Scientist: The target is the (S)-ureidoglycine aminohydrolase cupin domain-containing protein from Bacteroidota.

Target sequence: MNKIFINKNIDAEKLDKIKKWPIWEKDVSHFSISYEYTEECYIIEGRVMIECEGEIYHLEPGDFVRIDKGLSCIWDIKEKVRKYYDYIK

Starting minibinder: GAALSAAERFVAYYRSLSPAERKRVREEFEEAMERAREENGTAPDPDFQFDANDNIQLFRPIKQ

Folding the sequences together gives this model.
Amino acid sequence: MNKIFINKNIDAEKLDKIKKWPIWEKDVSHFSISYEYTEECYIIEGRVMIECEGEIYHLEPGDFVRIDKGLSCIWDIKEKVRKYYDYIK
Amino acid sequence: GAALSAAERFVAYYRSLSPAERKRVREEFEEAMERAREENGTAPDPDFQFDANDNIQLFRPIKQ
Repeated sequence: MNKIFINKNIDAEKLDKIKKWPIWEKDVSHFSISYEYTEECYIIEGRVMIECEGEIYHLEPGDFVRIDKGLSCIWDIKEKVRKYYDYIK
Repeated sequence: GAALSAAERFVAYYRSLSPAERKRVREEFEEAMERAREENGTAPDPDFQFDANDNIQLFRPIKQ
């Protein structure tokens, strides 16, 4: 039901829309998030490990990610991240 | 009881505000961050993120 999804092959049309989203940056860090809104993001740079409900996901430049509201995740940013992001109702 | 972090206190405060007040407080925060970058070459890295609707998402640092 609540899930994290990663797509490594988004098409150019979708990326053109995503590039209009705001950019967020964060240096090497380690933190948790309890998602009150579904987040969609596209990784521009960095290297991140996300742990959600016992599963580990590795994020790299070019990855599109959706994290459903209701999830509690741990982000372990290994290299400074830049991403386009948006929150969905 | 456990003490709230500065980020937790700010997020709780921000969430208590009306939409108009959120917009102003967010603008002031972002201007302060920009001034810090101009003066110091870098700015504090907050433990929260604003969204397009002036909501706020808290991050909770994990210490190791």

Everything said here about structures and binding outcomes comes from computed predictions, not measurements.

What happens with p.Asn55Met and p.Phe59His, in the binder's second strand?

Colleague: The starting design has no reliable placement on the target, so neither old residue has assignable partners. The mutant is expected to bind about as well, and is just as hard to place. One site gains hydrophobicity while the other loses some, so the effects could cancel. The start remains the running best.

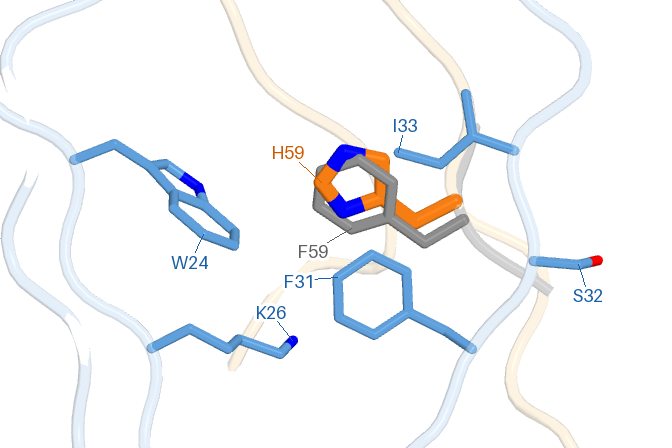
Binder p.Phe59His, with the old side chain gray, the new one orange, and target residues including Trp24, Phe31 and Ile33 blue. Here and below, any dashes link polar atoms that lie close in one sampled model; the text follows the consensus of the predictions, so the two can differ.

Scientist: How about p.Gln49Leu and p.Gln57Tyr, one in each binder strand?

Colleague: The glutamines' contacts are unknown, and the mutant is expected to be a weaker binder. It too lacks a settled position. Losing amides that both donate and accept hydrogen bonds may matter, but neither substitution is isolated.

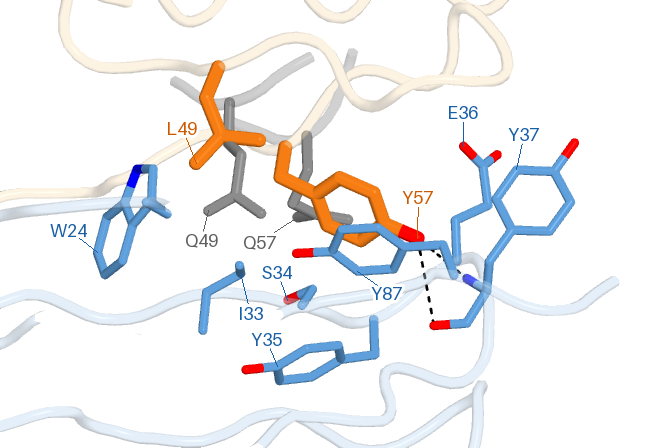
Binder p.Gln57Tyr and p.Gln49Leu, with target residues including Trp24, Ile33 and Tyr87.

Scientist: And p.Gln49Tyr with p.Ile62Met, in the binder's tail?

Colleague: Again the original partners are uncertain. A weaker binder is expected, with no dependable pose. Tyrosine adds bulk and methionine is more flexible than isoleucine; either might hurt the fit.

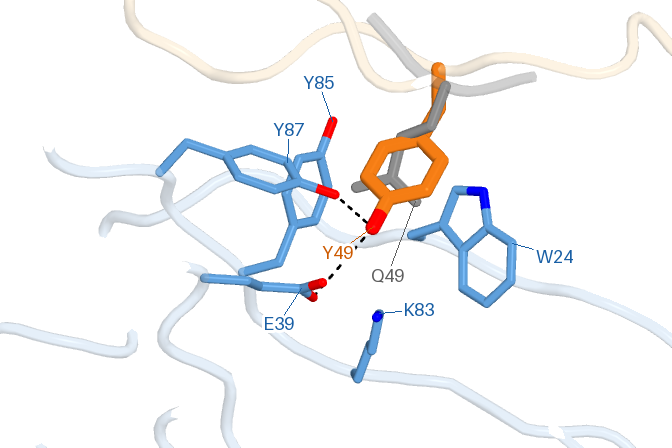
Binder p.Gln49Tyr, with target residues including Trp24, Tyr85 and Tyr87.

Scientist: What does p.Glu27Gln do in the second helix?

Colleague: That binder glutamate has no established partner, and predicted binding is essentially unchanged. Placement stays unresolved, but the negative charge seems to matter little.

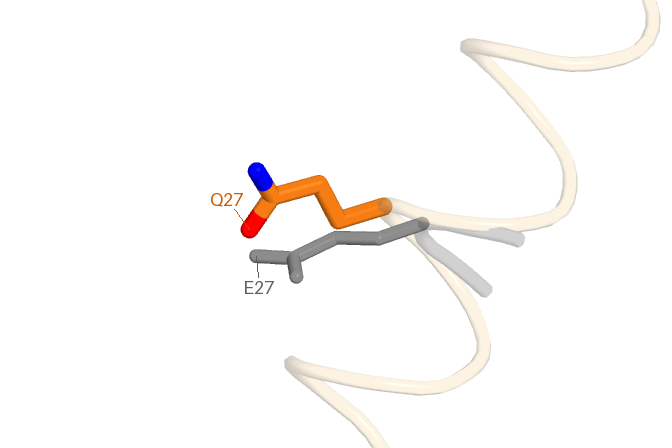
Binder p.Glu27Gln, with no target residue close enough to draw.

Scientist: What about p.Asn55Ile alone, at that strand asparagine with unknown contacts?

Colleague: This is expected to be a weaker binder, and no trustworthy contacts explain why. Methionine was tolerated here alongside another substitution, so isoleucine's branched shape may matter more than lost polarity.

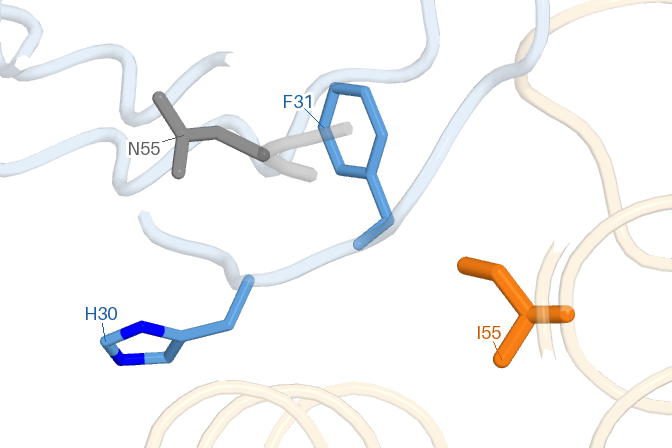
Binder p.Asn55Ile near target His30 and Phe31, with the old binder laid onto the new pose.

Scientist: Suppose the first strand takes p.Gln49Val and p.Asp51His?

Colleague: Neither original residue can be located against the target. The pair is expected to make a weaker binder, still without a clear pose. Shortening one side chain and removing the other's negative charge could each contribute.

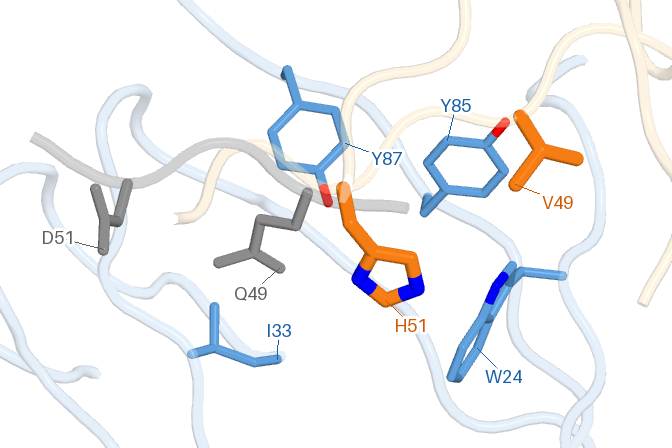
Binder p.Gln49Val and p.Asp51His near target Trp24, Ile33, Tyr85 and Tyr87, with the old binder laid onto the new pose.

Scientist: And p.Asn55Phe with p.Ile62Gln?

Colleague: Their earlier contacts are undefined, and the expectation is a weaker binder. Its placement is uncertain too. The strand gains a bulky ring while the tail loses a hydrophobic group, and those effects cannot be separated.

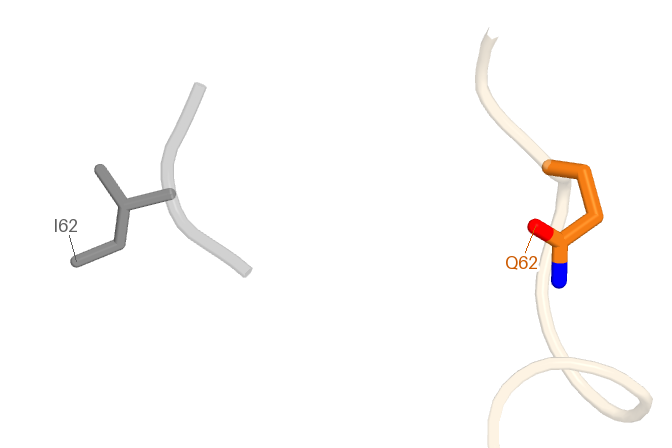
Binder p.Ile62Gln, with the old binder laid onto the new pose and no target residue close enough to draw.

Scientist: What of p.Pro61Leu and p.Ile62Val, where the second strand meets the tail?

Colleague: Neither old residue has reliable contacts. The mutant is expected to be a weaker binder and finds no convincing position. Losing proline's rigidity or trimming isoleucine might be responsible.

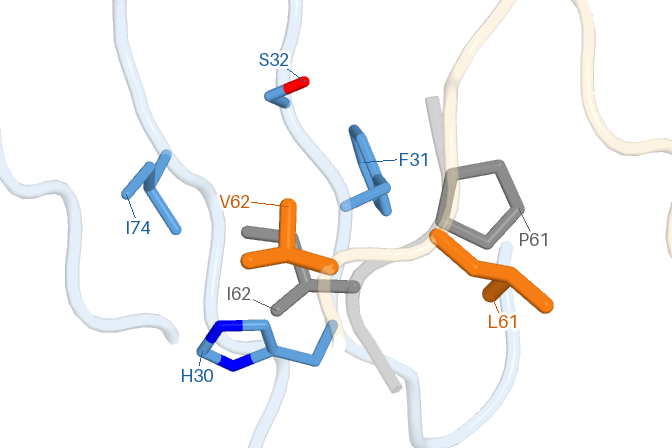
Binder p.Ile62Val and p.Pro61Leu, with target His30, Phe31, Ser32 and Ile74.

Scientist: How do two aromatics in that strand fare, p.Arg60Phe and p.Pro61Tyr?

Colleague: What the arginine and proline touch is unclear. Replacing them is expected to give a weaker binder. Charge and backbone restraint disappear together, but there is no firm pose to show which matters.

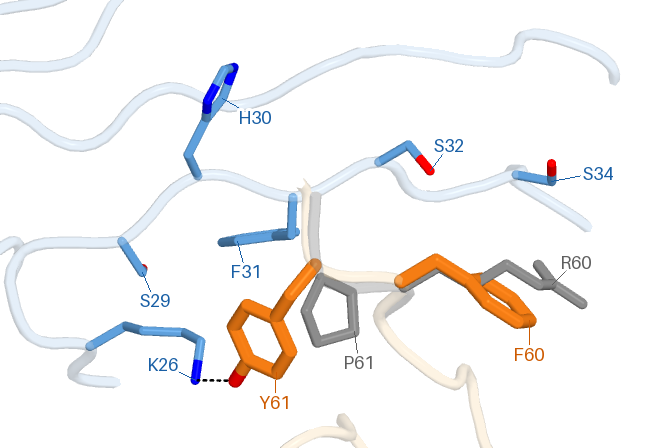
Binder p.Pro61Tyr and p.Arg60Phe, with target residues including His30, Phe31 and Ser32.

Scientist: And p.Arg15Leu, in the first helix?

Colleague: This arginine has no identifiable partner, and expected binding stays about level. The pose remains uncertain and the charge appears dispensable. The start is still the running best.

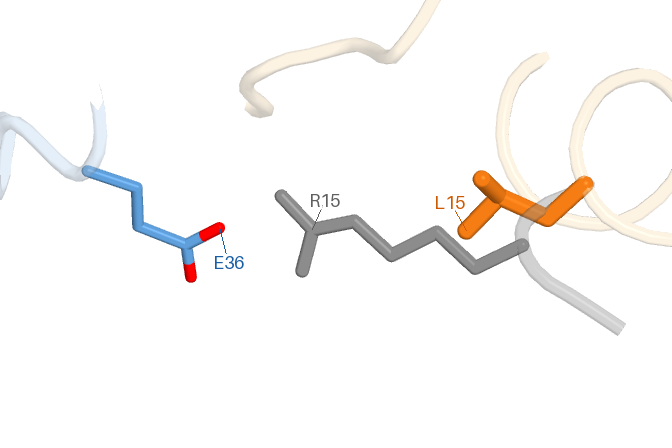
Binder p.Arg15Leu, with target Glu36.

Scientist: What about p.Pro46Asp, in the loop before the first strand?

Colleague: The proline's contacts cannot be assigned. This mutant is expected to be a stronger binder and becomes the running best. It now has a credible pose, with the backbone of binder Asp46 hydrogen-bonding to target Lys26. Removing proline's ring may let the loop adjust, and a negative charge may suit the lysine's neighbourhood.

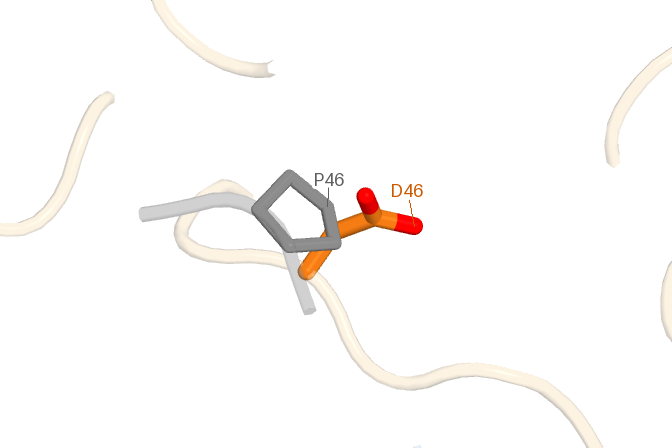
Binder p.Pro46Asp, with no target residue close enough to draw.

Scientist: Keeping that aspartate, what do p.Thr42Asn and p.Ala52Glu do?

Colleague: Both sit in binder loops. Thr42 hydrogen-bonds to target Glu25 and Lys80, while Ala52 rests against target Tyr37 and Tyr87. A weaker binder is expected, and the pose becomes unreliable. Asparagine may miss threonine's hydrogen bonds, or a long, charged glutamate may fit poorly beside the rings.

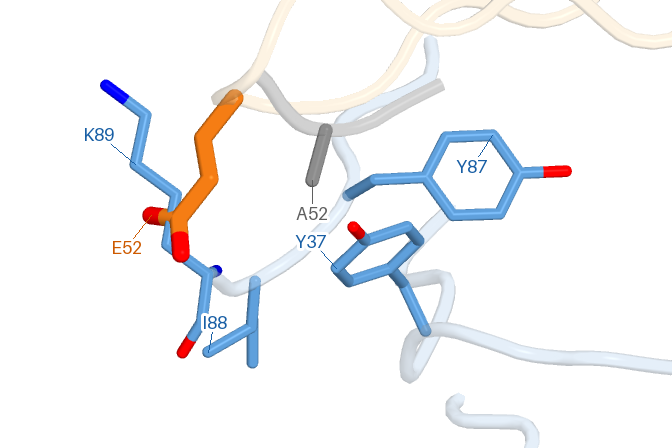
Binder p.Ala52Glu laid onto the earlier design's pose, with target Tyr37, Tyr87, Ile88 and Lys89.

Scientist: And p.Phe59Val with p.Pro61Val, in the second strand?

Colleague: Binder Phe59 nestles against target Trp24, Lys26, Phe31 and Ile33, whereas Pro61 only grazes target His30 and Phe31. The mutant is expected to be a weaker binder and loses its defined placement. Valine probably cannot fill the ring's space, though the proline substitution may contribute.

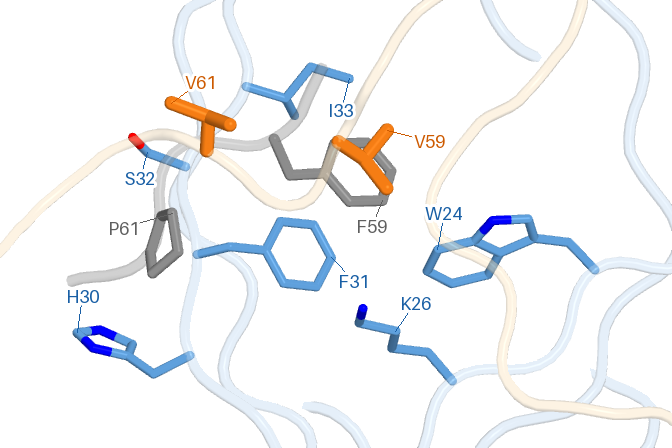
Binder p.Phe59Val and p.Pro61Val, with target residues including Trp24, His30, Phe31 and Ile33.

Scientist: What follows from p.Ala52Pro and p.Arg60Pro?

Colleague: Binder Ala52 lies against the target tyrosines, and binder Arg60 shares a backbone hydrogen bond with target Ser32. Together the prolines are expected to make a weaker binder, with no secure pose. Proline lacks an amide hydrogen and restricts the backbone, so it could disrupt strand pairing or distort the loop.

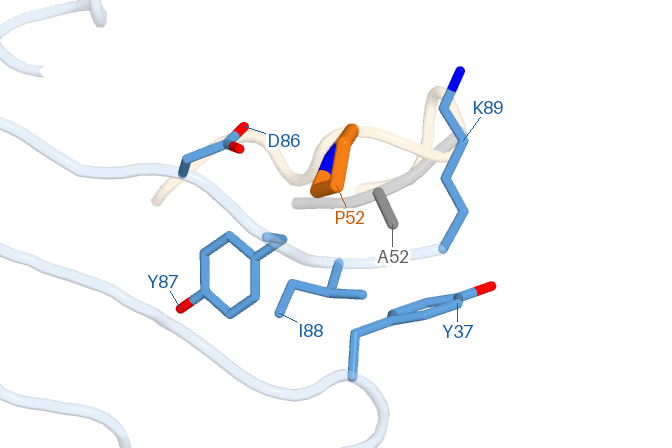
Binder p.Ala52Pro laid onto the earlier design's pose, with target residues including Tyr37 and Tyr87.

Scientist: How about p.Val11Ala with p.Arg60Lys?

Colleague: Val11, in the binder's first helix, makes no lasting target contact; Arg60 has that backbone bond to target Ser32. This is expected to be a far stronger binder, and both substitutions join the running best. Ala11 likewise has no steady partner, and Lys60 keeps the bond.

The contacts shift elsewhere. Binder Phe50 gains a backbone hydrogen bond to target Tyr85, and binder Ala52 and Asn53 gain packing against target Ile88 and Tyr37, respectively. Binder Asp46 and Phe59 lose their contacts with target Lys26, and binder Asn55 loses its hydrogen bond to target Tyr37. The binder may settle differently, but local contacts do not explain why, and neither substitution earns sole credit.

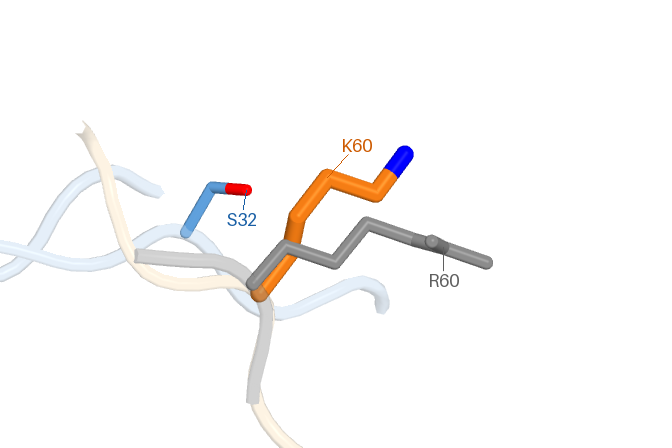
Binder p.Arg60Lys, with target Ser32.

Scientist: On that background, what does p.Ala52Pro do alone?

Colleague: The loop alanine now touches target Tyr37, Tyr87, Ile88 and Lys89. With proline, a far weaker binder is expected. The Ile88 contact goes while the others persist. That seems a small change for so large an effect, so loop strain may contribute.

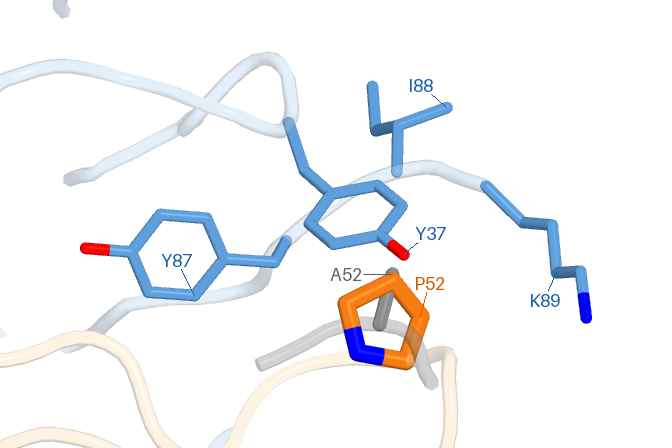
Binder p.Ala52Pro, with target Tyr37, Tyr87, Ile88 and Lys89.

Scientist: And p.Gln49Asn with p.Phe50Met, in the first strand?

Colleague: Binder Gln49 lies against target Trp24, Tyr85 and Tyr87 and hydrogen-bonds to Tyr87; binder Phe50 bonds through its backbone to target Tyr85. The mutant is expected to be a far weaker binder and can no longer be placed reliably. Asparagine may be too short to reach, or methionine may support the strand less well.

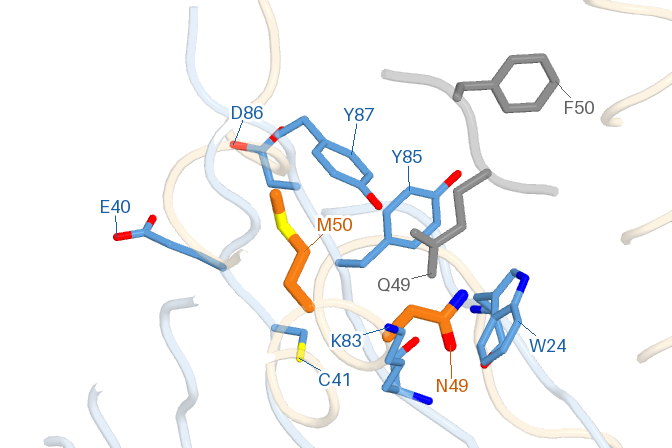
Binder p.Gln49Asn and p.Phe50Met laid onto the earlier design's pose, with target residues including Trp24, Tyr85 and Tyr87.

Scientist: Which design is best overall?

Colleague: The one carrying p.Val11Ala, p.Pro46Asp and p.Arg60Lys. It is expected to be a far stronger binder than the start, with moderate confidence in its modelled interface.

Its sequence: GAALSAAERFAAYYRSLSPAERKRVREEFEEAMERAREENGTAPDDDFQFDANDNIQLFKPIKQ

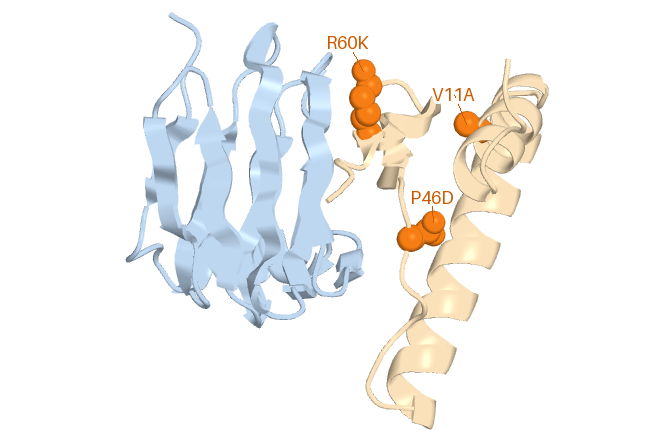
The whole final complex, with the target pale blue, the binder pale orange and side chains differing from the start as orange spheres.

Scientist: So what does this target want from a binder?

Colleague: The predictions favor strands and loops that cover its aromatic surface. That means a long, polar glutamine at binder position 49 against target Trp24, Tyr85 and Tyr87, and a small alanine at 52 beside target Tyr37. Hydrophobic binder Phe59 and Ile62 cover the region around target Phe31, while binder Gln57 reaches target Ile33 and Ser34. These preferences mostly rest on paired substitutions, and a pair including histidine at 59 made little difference to the start.

Backbone hydrogen bonds at binder positions 50, 60 and 62 align the chains, with lysine at 60 favored in combination with alanine at 11. Charges match nearby: binder Asp45 and Asp47 form salt bridges with target Lys26, and binder Arg37 with target Glu25, which binder Thr42 also hydrogen-bonds.

The predictions argue against proline at binder positions 46 and 52, and possibly 60. More tentatively, they discourage shrinking 49, 59 or 62, or placing a large, charged side chain at 52.